The target is a bacterial RelE/ParE family toxin from a type II toxin-antitoxin system: MEVLWSARASEDIERIYWRIRASNPVAAREVVQTLYDGCSALREFPNRGRVGRMKGRRELVFPSLPYIVVYQFKEHAVEISRIYHGAQDWP

The starting binder was this nanobody: DVQLVESGGGVVQPGGSLRLSCVASGYDSDDYRIGWYRQAPGKEREKVAHIFLNFLRVYADSAKGRFTISRDESKNTVYLQMNSLRPEDTAAYYCRATQAYSGESYWGQGTLVTVSS

In silico complex, binder last:
Amino acid sequence: MEVLWSARASEDIERIYWRIRASNPVAAREVVQTLYDGCSALREFPNRGRVGRMKGRRELVFPSLPYIVVYQFKEHAVEISRIYHGAQDWP
Amino acid sequence: DVQLVESGGGVVQPGGSLRLSCVASGYDSDDYRIGWYRQAPGKEREKVAHIFLNFLRVYADSAKGRFTISRDESKNTVYLQMNSLRPEDTAAYYCRATQAYSGESYWGQGTLVTVSS
């Protein structure tokens, strides 16, 4: 199963990088790598995330990071829709 | 100053392959995403793919499954491997470096790709 990134999700992960980089460049790279690797693993394990708050969406959570990846199934693919900070008020 | 030089364009038959190269200088690679855009005659320039931090790769729908973006940091070069080319891939291909937080960007001169029988 292919993993696709929406434009918005791409903006989200890049924004996370530069936000952290201002104070800790090494951590910024590690956080983004962890998020990216987790999303990429959905190619093999697409149901790994929990059923999400929104109908038709699933959520990938990370034990050591305050981020939630929202994704959905498309024809023959998994699409990464958004990446939220866990403290954000989001649907 | 950021300088971008593209190469590798040419004429190829449908189903063929090309590898485009973008040699980049004058920037800190961690602060820029490097991408490929294309512009067909009479159309607007569109994103094909970009790479950030040597591993975060994003592709347009038209490129998925056929094109691969990669970076060789030792050569300051970003590649676009294009396989299974179609006539609709005919365009000028441009390399673009975009600073992640400011949005400031730089363009190369472009390299022409023609896919025709």
């Amino acid at each position: 199963m292919e993993v696709l990134w929406s434009a918005r999700a791409s903006e989200d992960i890049e924004r996370i990088y530069w936000r952290i980089r201002a104070s800790n460049p090494v951590a910024a790279r590690e956080v983004v790598q962890t998020l990216y690797d987790g999303c990429s693993a959905l190619r093999e394990f697409p149901n790994r995330g929990r059923v999400g708050r929104m109908k038709g969406r699933r959520e990938l959570v990370f034990p050591s990071l305050p981020y939630i990846v929202v994704y959905q199934f498309k024809e023959h693919a998994v699409e990464i829709s958004r990446i939220y900070h866990g403290a954000q008020d989001w649907p | 100053d950021v300088q971008l030089v593209e190469s590798g364009g040419g004429v190829v038959q449908p189903g063929g392959s090309l590898r485009l190269s973008c040699v980049a200088s004058g920037y800190d690679s961690d602060d820029y995403r490097i991408g490929w855009y294309r512009q067909a005659p009479g159309k607007e320039r569109e994103k094909v793919a970009h790479i950030f931090l040597n591993f975060l790769r994003v592709y347009a729908d038209s490129a998925k499954g056929r094109f691969t973006i990669s970076r060789d940091e030792s050569k300051n070069t970003v590649y676009l491997q294009m396989n299974s080319l179609r006539p609709e891939d005919t365009a000028a291909y441009y390399c673009r470096a975009t600073q992640a937080y400011s949005g400031e960007s730089y363009w190369g001169q472009g390299t022409l790709v023609t896919v025709s029988s």

Residues are numbered sequentially along each chain, without an antibody numbering scheme. The site was mostly helical, mixing charged toxin residues (E14, R21, R29) with aromatic and aliphatic ones (I13, Y17, W18, V32, Y36), beside a strand carrying L4 and W5.

All structures and binding effects described here were computed, and none was measured in an experiment. Each mutant was compared with the template, meaning the best nanobody up to that point.

## Mutant 1: R57->S

R57 in CDR2 only grazed the toxin's Y36. Swapping it for serine was predicted to be tolerated, with no gain, so the template stayed. Serine made no lasting target contact, suggesting that the arginine had contributed little.

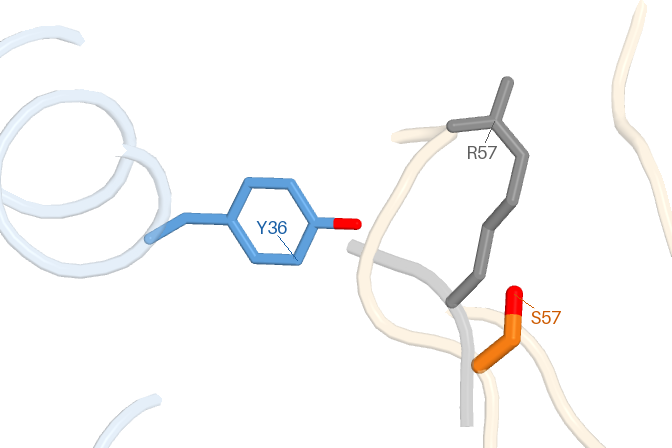
R57->S near toxin Y36, with the old side chain in gray, the new one in orange and target residues in blue. Throughout, dashed lines are the polar contacts of just the one model drawn; the discussion ignores those that don't recur across predictions.

## Mutant 2: L53->I

L53 in CDR2 lay against toxin Y17 and V32 and formed a backbone hydrogen bond with R29. The isoleucine mutant was a poorer predicted binder and was dropped. It could not be placed reliably on the toxin, so any explanation is tentative, but branching next to the backbone may fit badly here.

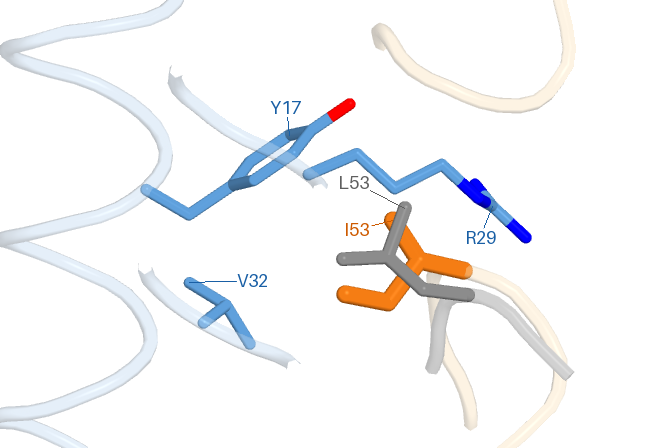
L53->I with toxin Y17, R29 and V32.

## Mutant 3: Y101->F

Y101 in CDR3 rested on the toxin's W18. Phenylalanine left predicted affinity about the same and was not adopted. Its ring still met W18, and nanobody L56 picked up toxin W5. The tyrosine hydroxyl appeared dispensable.

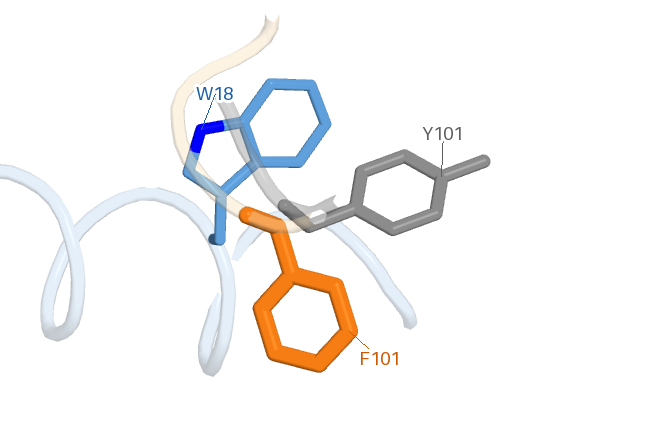
Y101->F beside toxin W18.

## Mutant 4: L53->N

This edit put an amide where leucine had contacted toxin Y17, V32 and R29. It was expected to hurt, and leucine stayed. No dependable binding mode emerged. Asparagine is close to leucine in size but polar, probably a poor match for an aromatic ring and a valine.

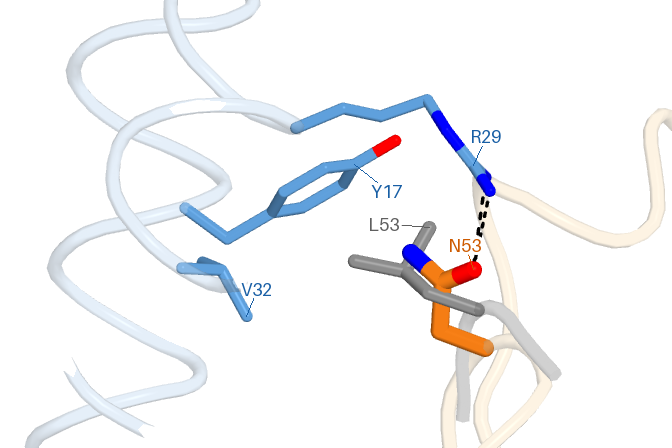
L53->N with toxin Y17, R29 and V32.

## Mutant 5: Y101->G

Glycine removed the whole CDR3 side chain that had leaned on toxin W18. The edit was computed to be favorable, and this mutant became the template.

G101 only brushed W18. Elsewhere, nanobody D31 settled against toxin R21, while nanobody H50 lost its hydrogen bond to toxin E14. These contacts do not clearly explain the gain, though less bulk or a freer backbone may have helped the loop fit.

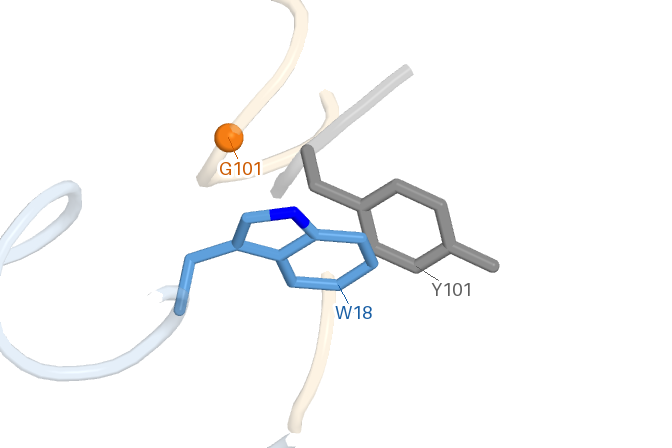
Y101->G beside toxin W18.

## Mutant 6: R33->L

R33 in CDR1 lay against the toxin's E14 and formed a salt bridge with it. Leucine was predicted to be damaging and was set aside. The resulting complex was uncertain, plausibly because E14 had lost its positive partner.

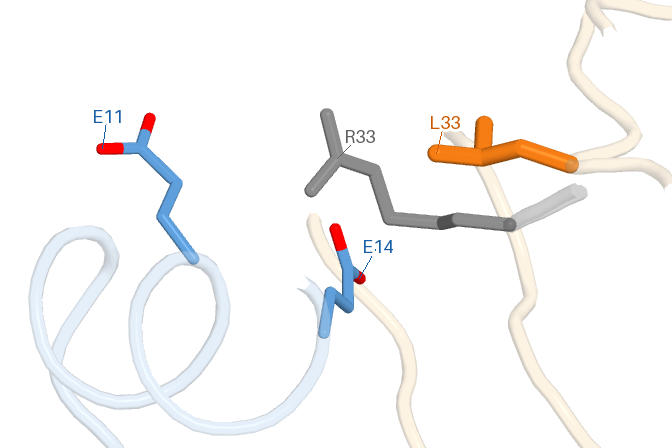
R33->L near toxin E11 and E14.

## Mutant 7: A100->W

The small A100 in CDR3 sat against toxin E14. With tryptophan there, predicted affinity was lower, so alanine remained.

The new ring reached toxin R15 and W18, and the nanobody shifted. Its H50 regained the hydrogen bond to E14 and its F52 met W18. However, its D31 stopped packing against toxin R21, and its F55 lost both contact with toxin Q33 and a backbone hydrogen bond to Y36. Making room for the ring apparently cost more than it returned.

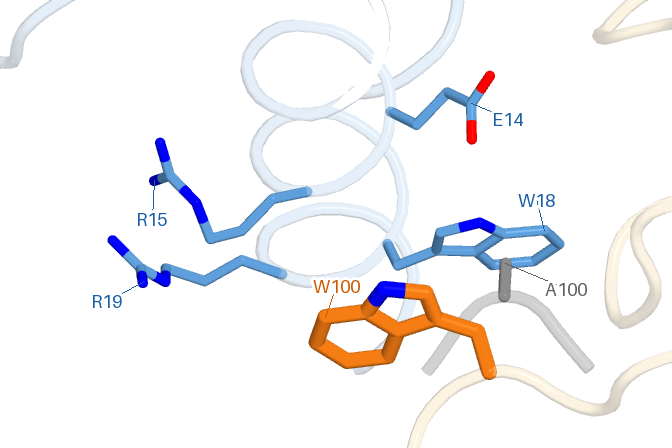
A100->W with toxin E14, R15, W18 and R19, the old binder overlaid on the new pose.

## Mutant 8: R33->K

Lysine offered a different positive group in place of the arginine paired with toxin E14. The edit was computed to be neutral, leaving the template unchanged. K33 preserved both the packing and the salt bridge. Taken with the leucine result, this suggested that charge mattered more than arginine's exact shape.

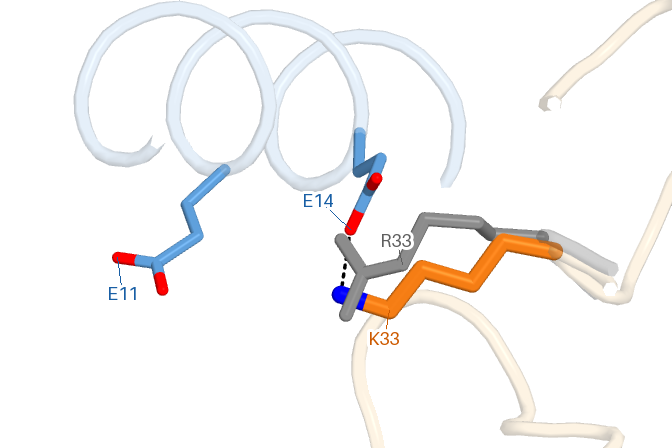
R33->K near toxin E11 and E14.

## Mutant 9: D30->N

D30 in CDR1 made a salt bridge with toxin R29 and a backbone hydrogen bond with Y17. Asparagine made little difference to predicted affinity and was not carried forward. The hydrogen bond survived and the salt bridge disappeared. That charge pair was probably worth little, as is common when water competes for the charges.

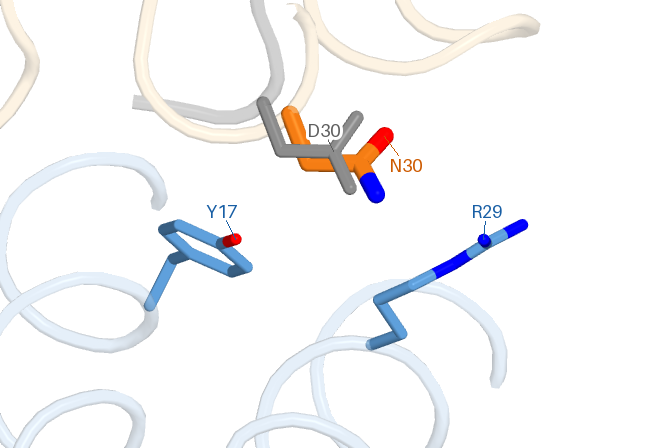
D30->N with toxin Y17 and R29.

## Mutant 10: V58->P

V58 in CDR2 touched W5 on the toxin's strand. Proline was computed to be unfavorable, so valine stayed. The mutant had no well-defined placement. Proline restricts the backbone and removes an amide hydrogen, either of which might have distorted this end of CDR2.

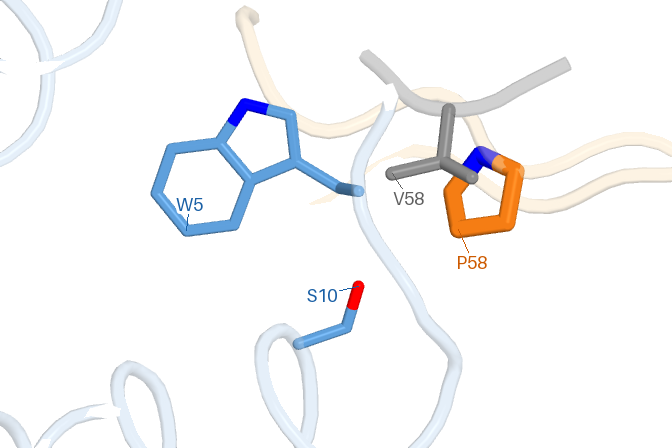
V58->P near toxin W5 and S10.

## Mutant 11: D31->Q

D31 in CDR1 nestled against toxin W18 and R21, forming a salt bridge with the latter. Glutamine gave a poorer predicted binder, which was discarded.

Q31 retained only W18. Nanobody D30 rearranged against toxin Y17 and R21, while nanobody L53 and Q99 lost contact with toxin V32 and W18, respectively. The charge pair with R21 may have helped seat the wider interface.

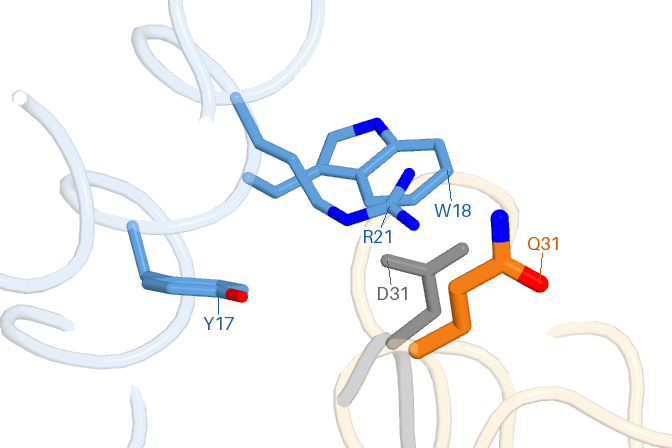
D31->Q with toxin Y17, W18 and R21.

## Mutant 12: D31->M

Methionine replaced the same aspartate, bringing a flexible, nonpolar chain to toxin W18 and R21. This was expected to hurt, and D31 was retained. The new contacts could not be assigned with confidence, but both uncharged replacements pointed to a need for a negative charge facing R21.

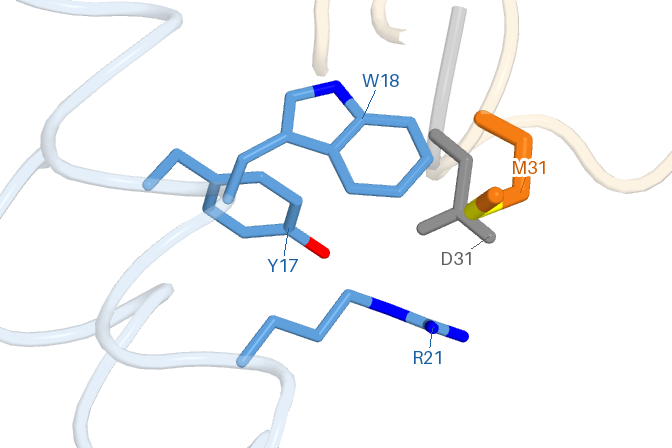
D31->M with toxin Y17, W18 and R21.

## Mutant 13: L53->F

An aromatic ring took the place of the leucine lying against toxin Y17 and V32. Predicted affinity was much higher, and this mutant, which also carried G101, became the template.

F53 kept both partners and also pressed against toxin R29. Nanobody F52, L56 and V58 gained contacts with toxin I13, S10 and S6, respectively. In CDR1, D28 lost its salt bridge to toxin R21, and D30 its backbone hydrogen bond to toxin Y17. The broad, flat ring likely filled this patch better than leucine, isoleucine or asparagine, letting CDR2 sit more snugly.

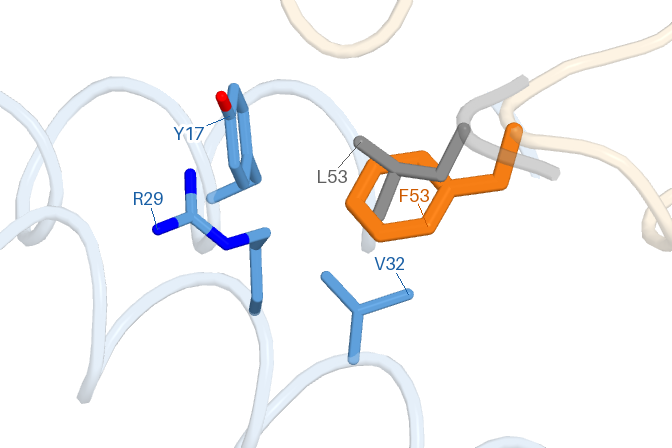
L53->F with toxin Y17, R29 and V32.

## Mutant 14: F55->I

F55 in CDR2 spanned toxin V32, Q33 and Y36, with a backbone hydrogen bond to Y36. Isoleucine was predicted to be very damaging and was rejected. Only the packing against Y36 remained, suggesting that the shorter, branched chain could not cover the same stretch of helix.

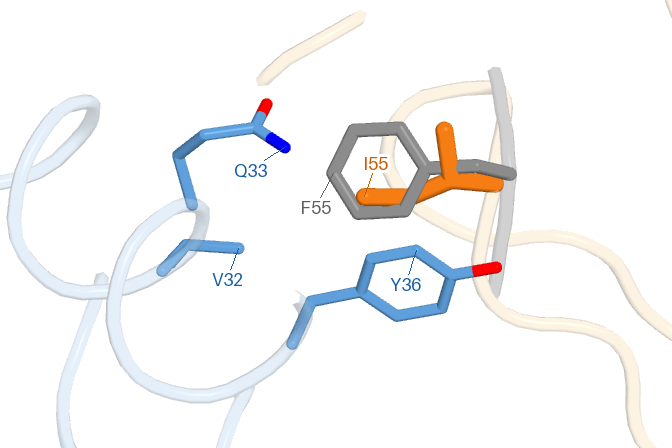
F55->I with toxin V32, Q33 and Y36.

## Mutant 15: G101->S

G101 in CDR3 made only glancing contact with toxin E14, R15 and W18. With serine, predicted affinity was far lower, so glycine stayed. No trustworthy bound structure was available to explain this. So large a penalty for so small a side chain may mean that this template relied on a backbone shape that favors glycine.

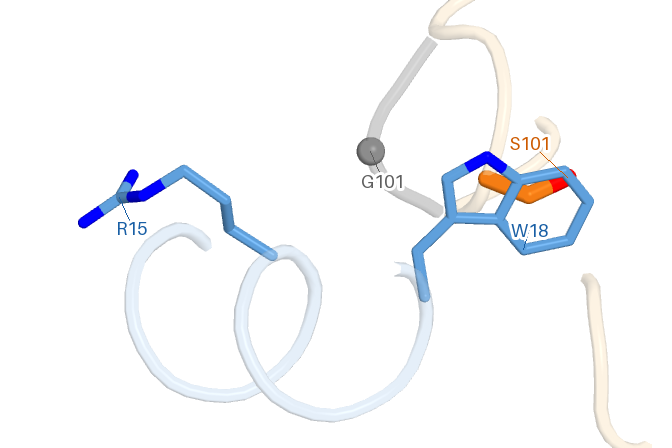
G101->S near toxin R15 and W18, the mutant overlaid on the template's pose.

## Mutant 16: L56->F

L56 in CDR2 was tucked among toxin W5, S10 and I13. Phenylalanine made a far poorer predicted binder, and the template stood.

The ring kept W5 and I13, gave up S10 and reached toxin V32 and Y36. Meanwhile, nanobody F55 lost its backbone hydrogen bond to Y36, and nanobody A100 parted from toxin W18. The larger side chain may have crowded a surface that F55 already occupied.

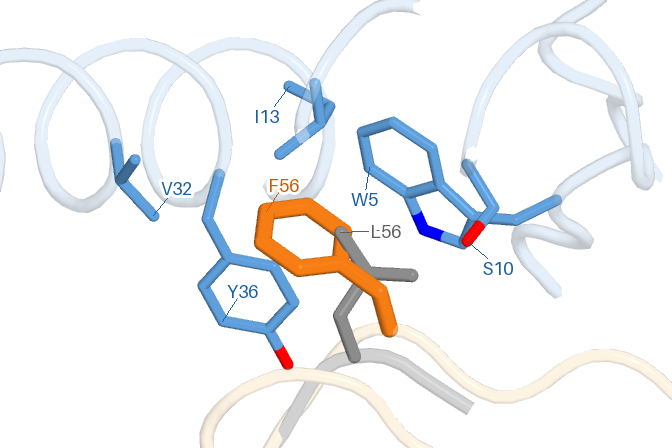
L56->F with toxin W5, S10, I13, V32 and Y36.

## What this toxin wants

The best design carried Y101->G + L53->F and was a far better predicted binder than the start, with a confidently modelled interface: DVQLVESGGGVVQPGGSLRLSCVASGYDSDDYRIGWYRQAPGKEREKVAHIFFNFLRVYADSAKGRFTISRDESKNTVYLQMNSLRPEDTAAYYCRATQAGSGESYWGQGTLVTVSS

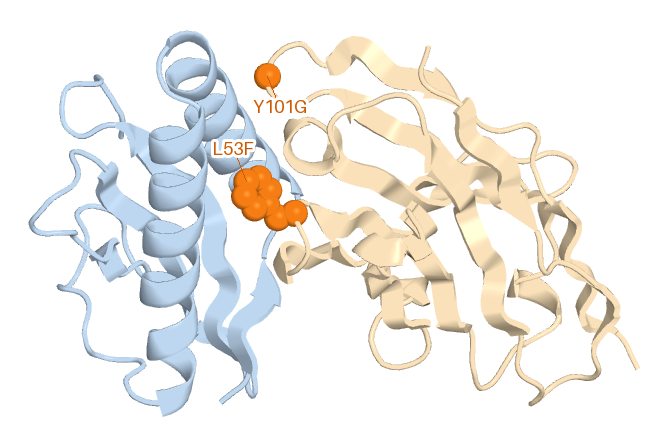
The final complex, with the toxin in pale blue, the nanobody in pale orange and the edits Y101->G + L53->F as orange spheres.

The predictions favored a closely fitted hydrophobic CDR2. Aromatic rings at nanobody positions 52, 53 and 55 covered the toxin's helices around Y17, V32 and Y36, while the smaller L56 and V58 met toxin W5. They also favored two charge pairs: arginine or lysine at nanobody position 33 facing toxin E14, and aspartate at 31 facing toxin R21. In CDR3, alanine at 100 and glycine at 101 suited the surface around toxin W18. The nanobody's charges at 30 and 57 looked optional.

The computed results argued against neutralizing positions 31 or 33, putting isoleucine at 53 or 55, asparagine at 53 or proline at 58, and adding bulk at 56, 100 or 101. A larger side chain was predicted to help where neighboring CDR2 residues gained contacts too, and to hurt where it disturbed F55's hold on the toxin.